# Tuning a nanobody against a hypersensitive response-inducing protein

The target is a hypersensitive response-inducing protein from the leotiomyceta fungi, possibly just one domain of it: MKFFMTAVSAAAVASATAVFSVSDFSASCIPHSSQCSYSFGVLQPGTMETTPVQCSKMLTASGTSNLPDVTDGTCENSSRTWTVTRSDAGLVFTVSQQVTPSSFQTGTYTIPADQLAVATQPNAQVESYTGPTSFDLN

The starting binder is a 118-residue nanobody: QVQLVESGGGLVQAGGSLRLSCAASRSVTRILVNGWYRQAPGKQRELVADIFENGIINYADSVKGRFTIARDNAKNTAYLQMNSLKPEDTAVYYCNAFIRLGHYEDLWGQGTQVTVSS

This is the structural model for those sequences.
Amino acid sequence: MKFFMTAVSAAAVASATAVFSVSDFSASCIPHSSQCSYSFGVLQPGTMETTPVQCSKMLTASGTSNLPDVTDGTCENSSRTWTVTRSDAGLVFTVSQQVTPSSFQTGTYTIPADQLAVATQPNAQVESYTGPTSFDLN
Amino acid sequence: QVQLVESGGGLVQAGGSLRLSCAASRSVTRILVNGWYRQAPGKQRELVADIFENGIINYADSVKGRFTIARDNAKNTAYLQMNSLKPEDTAVYYCNAFIRLGHYEDLWGQGTQVTVSS
Repeated sequence: MKFFMTAVSAAAVASATAVFSVSDFSASCIPHSSQCSYSFGVLQPGTMETTPVQCSKMLTASGTSNLPDVTDGTCENSSRTWTVTRSDAGLVFTVSQQVTPSSFQTGTYTIPADQLAVATQPNAQVESYTGPTSFDLN
Repeated sequence: QVQLVESGGGLVQAGGSLRLSCAASRSVTRILVNGWYRQAPGKQRELVADIFENGIINYADSVKGRFTIARDNAKNTAYLQMNSLKPEDTAVYYCNAFIRLGHYEDLWGQGTQVTVSS
């Protein structure tokens, strides 16, 4: 006797908590300028933290008006640091936090290249992030 | 819809002063840069001054030491204080802001005329 099993994959109960939650993420180069801006809030889900730590940086564009790599991102009143690295897949965005004198907690998300658009403005073309403003880092 | 409204232009004698204001018609979530540009007849629009969210300020060489840009974040208003005005400063002055309101927008005001008589 064989039962025909419909393989309903039990969706694994997603008990895994993201390393970080990002909110109000924005990234854009500035029209008529050589500068670009990154800004976001970040919090550690599953903790008592309820107010996102604010992180930002304004820096010189890559090439003519492309979002640059960030190697030294910092956050307000926090030990969290962040980086952005351009790759073929998009922008690899990482947040790290020191949890002991010798260990770090790191979360990563690759911003897809198709969410990076060149906005056409009169006399200015600049790269901007056009995707969701909230996402997780794992 | 956000609009930028300039005020404070007019006619002034050389050596005089004017203060331009640029106010957003409603609150915006975030302004990354405010700028003042000017365009004289038959010329291209040129940057006069801008002020970035992080406090960086740039001036055109022709106005350094005479003009001062400032922001009042509580009022979403940018100001251009223009001192020691010269006939060469005669132009239409445009306010610019690059803002985030769900998405990014590069906004321009309608312009205000500044005329400096000798």

The site centers on a target strand carrying Ser26, Ala27 and Ser28, which leads into a loop with Ile30, Pro31 and His32. Nearby strands contribute Ser37, Ser39, Met58 and Ser128. The nanobody meets this mix of small polar groups and hydrophobic spots with all three of its binding loops, CDR1 to CDR3. Residues are numbered sequentially along each chain, not by an antibody scheme.

Every structure here is a computer model, and every effect on binding is predicted from those models rather than measured. Each mutant is built from, and compared with, the best design so far, which we call the template.

## 1. Tyrosine 104 to arginine

In the binder's CDR3, Tyr104 hydrogen-bonds to the backbone of target Ala27 and rests against Ser28 and Ser128. What does arginine here do to binding?

Prediction: Greatly reduced binding.

The model finds no convincing way to dock this mutant. A flexible, charged chain is probably a poor substitute for a flat ring on this uncharged patch.

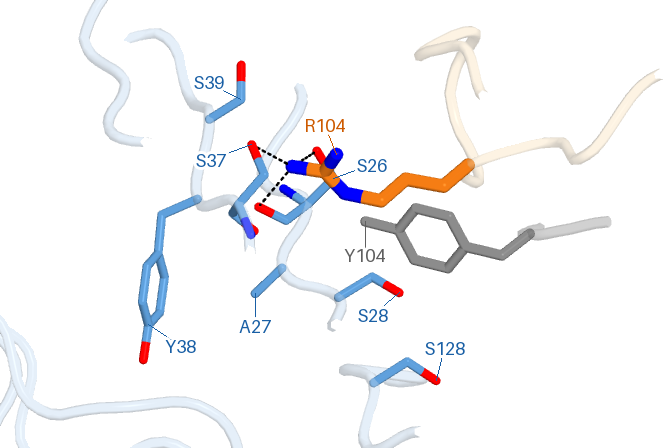
Binder tyrosine 104 to arginine near target Ala27, Ser28 and Ser128, with the old side chain in gray, the new one in orange and target residues in blue. The close-ups each come from a single predicted structure, whose polar contacts are dashed; only those that persist from model to model count as bonds in the text.

## 2. Arginine 30 to isoleucine

Arg30, in the binder's CDR1, makes a hydrogen bond to target Ser39. With isoleucine in its place, which way does binding move?

Prediction: Downward. Binding deteriorates.

Again, no reliable pose emerges. Isoleucine's side chain cannot hydrogen-bond, so the loop likely loses a tether to the target's serines. The starting design remains the template.

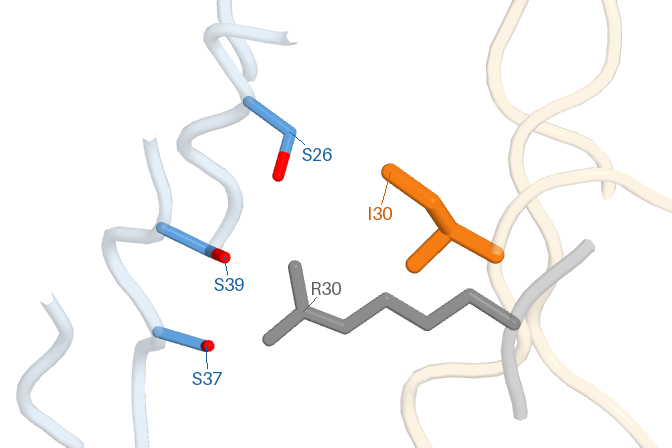
Binder arginine 30 to isoleucine, near target Ser26, Ser37 and Ser39.

## 3. Tyrosine 104 to phenylalanine

This swap removes only the hydroxyl from binder Tyr104, the residue that bonds to target Ala27 and touches Ser28 and Ser128. Good idea or bad idea?

Prediction: Good idea. Affinity rises sharply.

The hydrogen bond disappears, but Phe104 lies against all three target residues. The ring seems to be what counts, and the hydroxyl may cost more to strip of water than its bond repays. This mutant becomes the template.

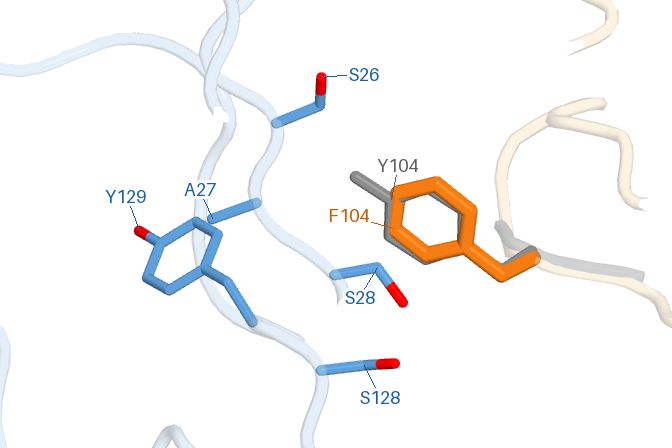
Binder tyrosine 104 to phenylalanine, beside target Ala27, Ser28 and Ser128.

## 4. Glutamate 53 to glycine

Glu53, in the binder's CDR2, only grazes target Ser37. What's the verdict on glycine?

Prediction: Unfavorable, with much weaker binding.

Gly53 makes no lasting contact. Elsewhere, binder Tyr37 picks up target His32, while binder Arg30 loses the hydrogen bond it makes to target Ser26 in this template. These changes hardly explain so large a drop, though glycine may make the loop too flexible.

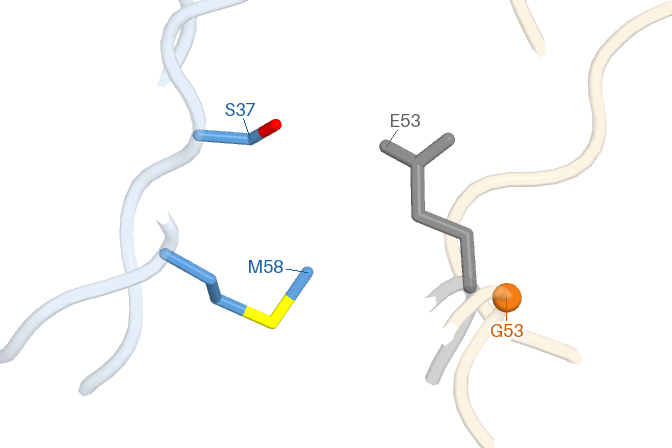
Binder glutamate 53 to glycine, near target Ser37 and Met58.

## 5. Arginine 100 to tyrosine

Arg100, in the binder's CDR3, leans on target Ser26. Can a tyrosine mutant out-bind the template?

Prediction: Yes, by a wide margin.

Tyr100 keeps that contact, and binder Phe104 now reaches Ser26 as well. A stiffer, uncharged side chain may help the loop settle against the strand. Tyr100 joins Phe104 in the template.

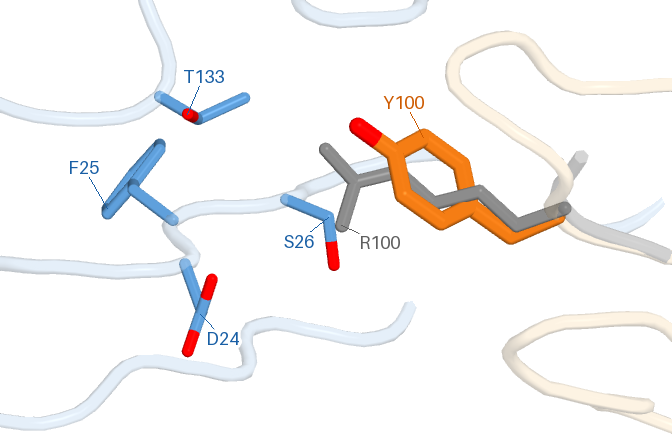
Binder arginine 100 to tyrosine, beside target Asp24, Phe25 and Ser26.

## 6. Arginine 30 to serine

Binder Arg30 now hydrogen-bonds to target Ser26 and Ser37. What is the consequence of swapping it for serine?

Prediction: Reduced binding.

Ser30 has no consistent contact with the target. It is polar, but apparently too short to span the gap that arginine crosses.

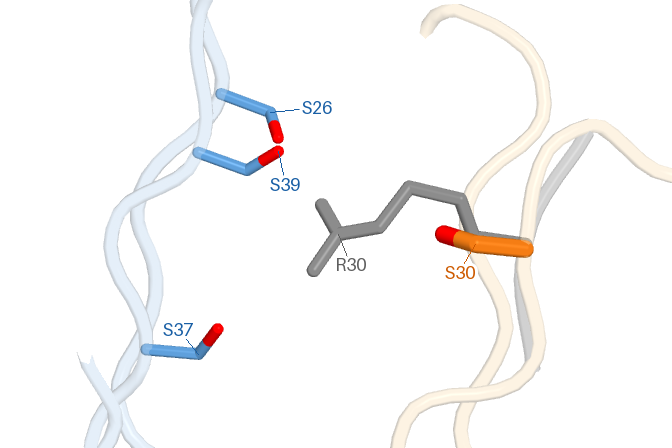
Binder arginine 30 to serine, near target Ser26, Ser37 and Ser39.

## 7. Phenylalanine 98 to tryptophan, tyrosine 100 to lysine

In the binder's CDR3, Phe98 covers target Ser28, Ile30 and Pro31, while Tyr100 touches Ser26. In which direction do tryptophan and lysine together take binding?

Prediction: Steeply downward.

The pose shifts, and Trp98 retains only Pro31. Lys100 forms a salt bridge and a backbone hydrogen bond with target Asp24, plus hydrogen bonds to Ser26 and Ser39. Binder Arg30 trades target Ser26 and Ser37 for Ser39, and binder Glu53 and His103 find target Met58 and the Tyr129 backbone, respectively.

The new polar contacts do not appear to make up for the lost fit, though we cannot tell which swap is responsible.

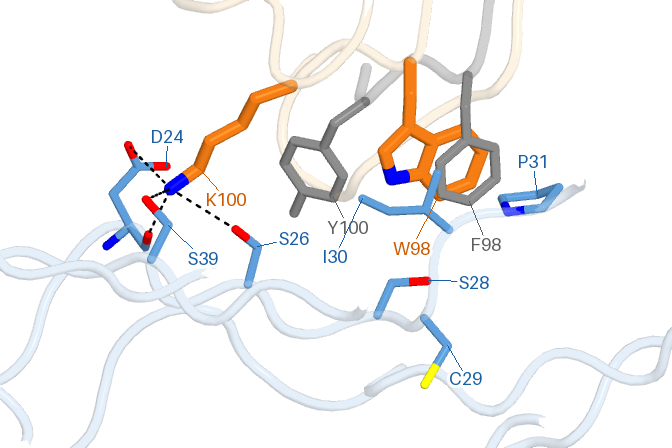
Binder phenylalanine 98 to tryptophan and tyrosine 100 to lysine, with target Asp24, Ser26, Ser28, Ile30 and Pro31.

## 8. Phenylalanine 104 to histidine

Binder Phe104 lies along target Ser26, Ala27 and Ser28. Is histidine a good idea here?

Prediction: A bad idea, since binding drops.

His104 touches only Ser28. Its smaller, more polar ring probably covers the strand less well, in keeping with the preference for phenylalanine over tyrosine.

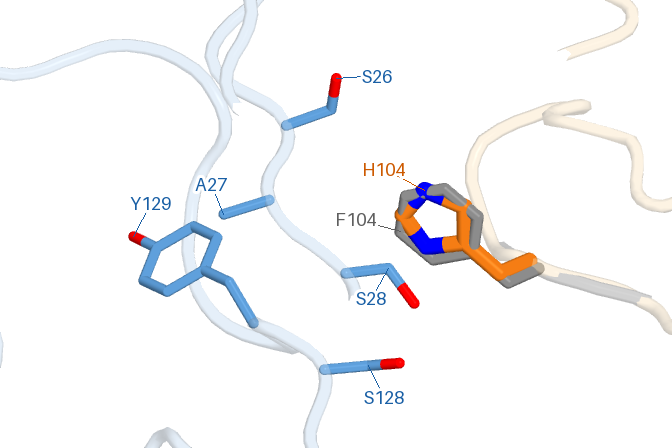
Binder phenylalanine 104 to histidine, beside target Ser26, Ala27 and Ser28.

## 9. Leucine 32 to glutamate

Leu32, in the binder's CDR1, sits against target Ile30. What's the verdict on glutamate?

Prediction: Indifferent, with no real change in binding.

Glu32 still touches Ile30 and adds a hydrogen bond to target Ser37, but binder Arg30 loses its own bond to that serine. The gain and loss may simply cancel. The template keeps Leu32.

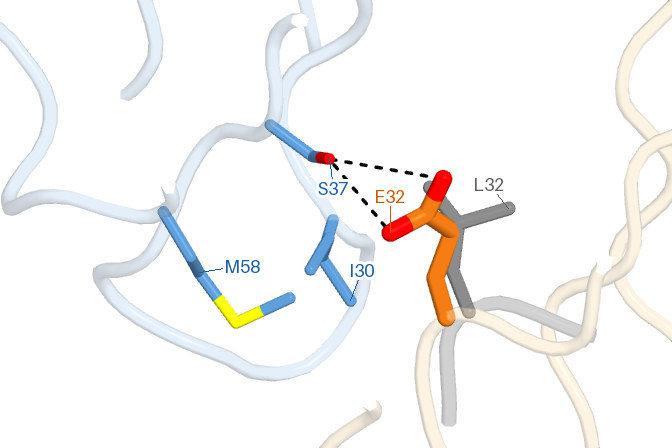
Binder leucine 32 to glutamate, near target Ile30, Ser37 and Met58.

## 10. Arginine 30 to histidine, phenylalanine 104 to leucine

Binder Arg30 bonds to target Ser26 and Ser37, and binder Phe104 spans target Ser26 through Ser28. Can a mutant with histidine and leucine beat the template?

Prediction: No, it falls far short.

The model cannot place this binder with confidence. Shortening the arginine and removing the aromatic ring could each hurt, and the pair leaves their shares unknown.

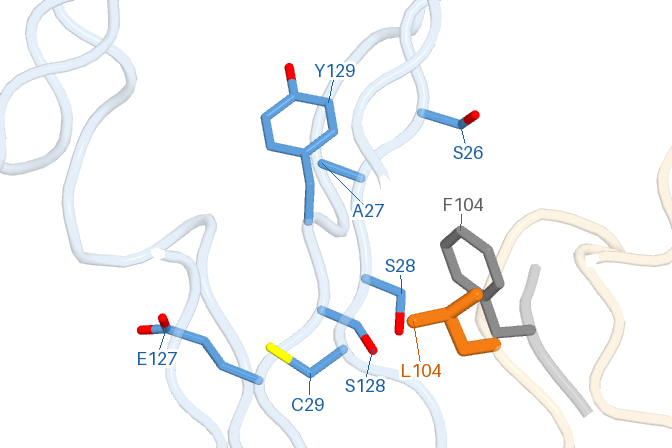
Binder phenylalanine 104 to leucine, with the mutant overlaid on the template's pose near target Ser26, Ala27, Ser28 and Ser128.

## 11. Tyrosine 100 to proline

Binder Tyr100 rests on target Ser26. How does proline affect binding?

Prediction: Binding is greatly reduced.

No dependable pose remains. Proline restricts the backbone and lacks an amide hydrogen, so it may distort CDR3 as well as removing the aromatic ring.

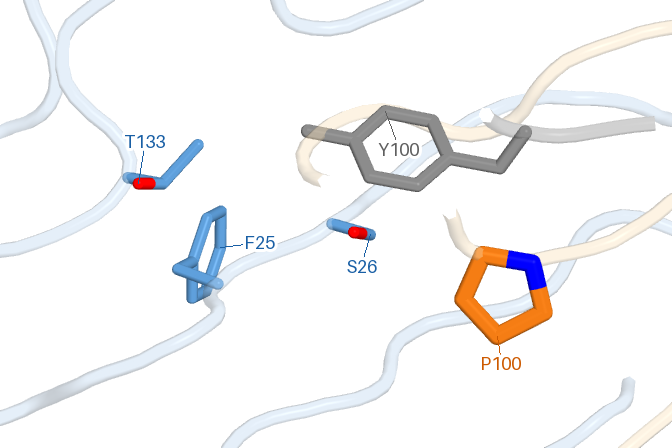
Binder tyrosine 100 to proline, near target Phe25, Ser26 and Thr133.

## 12. Leucine 32 to phenylalanine

Binder Leu32 contacts target Ile30. Does phenylalanine send binding up or down?

Prediction: Down, and by a lot.

Phe32 touches both Ile30 and Ser37 on the target. Binder Arg30 also gains a bond to target Ser39, and binder Phe104 reaches target Ser128. The added contacts don't explain the loss. Since glutamate is tolerated here, the bulk of a rigid ring is a plausible cause.

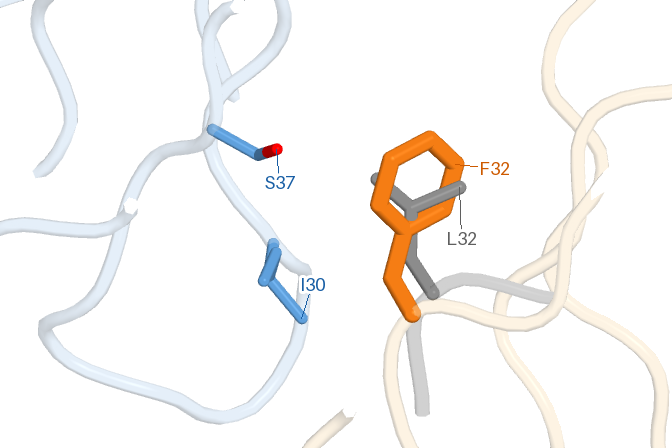
Binder leucine 32 to phenylalanine, beside target Ile30 and Ser37.

## 13. Arginine 30 to tyrosine

Binder Arg30 bridges target Ser26 and Ser37. Tyrosine instead: good idea or bad?

Prediction: Bad idea. Affinity falls.

Tyr30 keeps only the hydrogen bond to Ser26, although binder Leu32 now touches Ser37. Arginine's long reach and multiple hydrogen-bond donors seem to suit these serines better than isoleucine, serine or tyrosine does.

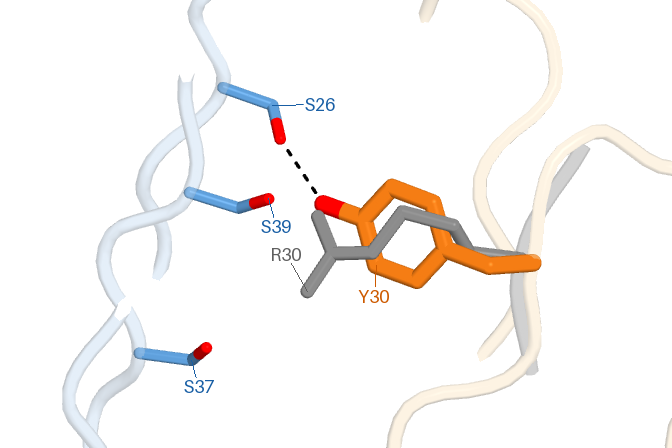
Binder arginine 30 to tyrosine, near target Ser26, Ser37 and Ser39.

## 14. Isoleucine 56 to aspartate, phenylalanine 98 to tyrosine

Ile56, in the binder's CDR2, has no regular contact with the target, whereas binder Phe98 lies over target Ser28, Ile30 and Pro31. What's the verdict on aspartate and tyrosine together?

Prediction: Favorable, with stronger binding.

Tyr98 preserves all three contacts and adds a hydrogen bond to Ser28, while binder Phe104 extends to target Ser128. Asp56 stays clear of the target. The new bond is a tempting explanation, but neither swap is tested alone. Both enter the template.

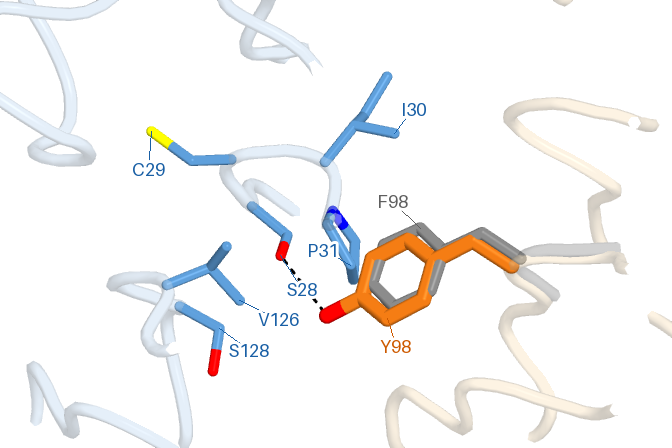
Binder phenylalanine 98 to tyrosine, beside target Ser28, Ile30 and Pro31.

## 15. Tyrosine 98 to leucine

Binder Tyr98 bonds to target Ser28 and nestles against it, Ile30 and Pro31. Can leucine outdo it?

Prediction: No, binding is much weaker.

The nanobody adopts a different pose, with Leu98 against target Val99. This suggests that a six-membered ring at position 98 helps hold the binder at its original site.

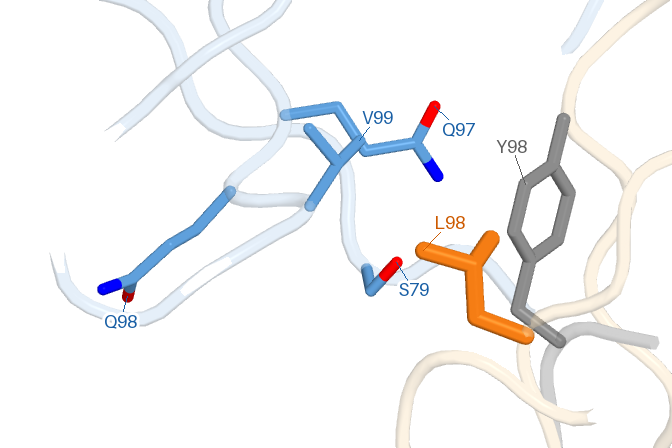
Binder tyrosine 98 to leucine, with the template overlaid on the mutant's pose near target Gln97, Gln98 and Val99.

## 16. Arginine 30 to isoleucine, phenylalanine 104 to tryptophan

Binder Arg30 bonds to target Ser26 and Ser37, and binder Phe104 touches target Ser26, Ala27, Ser28 and Ser128. What do isoleucine and tryptophan together mean for binding?

Prediction: Greatly reduced binding.

The model settles on no trustworthy pose. Tryptophan may be too large, but Ile30 alone had the same effect on the pose in an earlier template, so Trp104 cannot be singled out. Neither swap is kept.

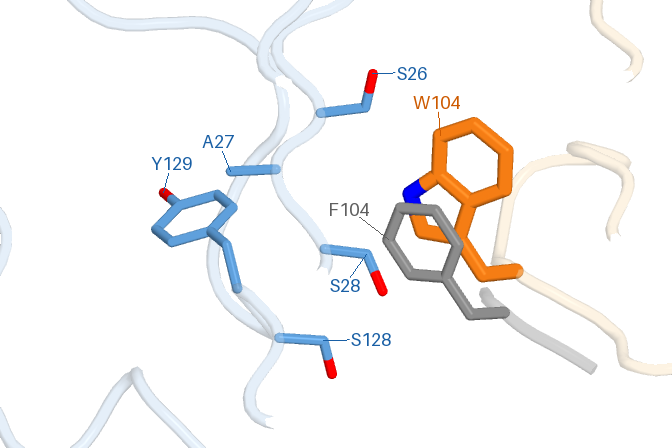
Binder phenylalanine 104 to tryptophan, near target Ser26, Ala27, Ser28 and Ser128.

## The best design and what this target wants

Mutant 14 is the best overall: QVQLVESGGGLVQAGGSLRLSCAASRSVTRILVNGWYRQAPGKQRELVADIFENGDINYADSVKGRFTIARDNAKNTAYLQMNSLKPEDTAVYYCNAYIYLGHFEDLWGQGTQVTVSS

It differs from the start at Asp56, Tyr98, Tyr100 and Phe104. It has a confidently modelled interface and is predicted to bind far better than the starting nanobody.

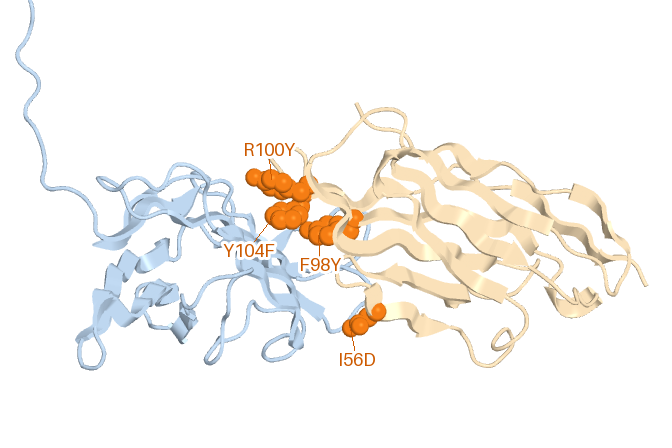
The final complex, with the target in pale blue, the binder in pale orange and the side chains that differ from the start as orange spheres.

The predictions favor three aromatic residues in the binder's CDR3. Phe104 covers target Ser26 through Ser28 and Ser128, and does best as a plain nonpolar ring. Tyr100 rests on target Ser26, while Tyr98 spans target Ser28, Ile30 and Pro31 and offers Ser28 a hydrogen bond. In CDR1, they favor a long hydrogen-bond donor, Arg30, reaching target Ser26 and Ser37, and a medium-sized side chain, leucine or glutamate, at binder position 32.

The remaining contacts are never varied. Binder Val33 and Phe52 meet target Ile30, and binder Phe52 and Asn54 meet target Met58. Binder Asp106 hydrogen-bonds to target His32, which also touches the binder's framework Trp108.

On the binder, the predictions argue against replacing Arg30 and against phenylalanine at 32, glycine at 53, leucine at 98, proline at 100, and charged or polar side chains at 104. In these models, well-fitted rings along the target's serine-rich strand appear to matter more than simply adding contacts.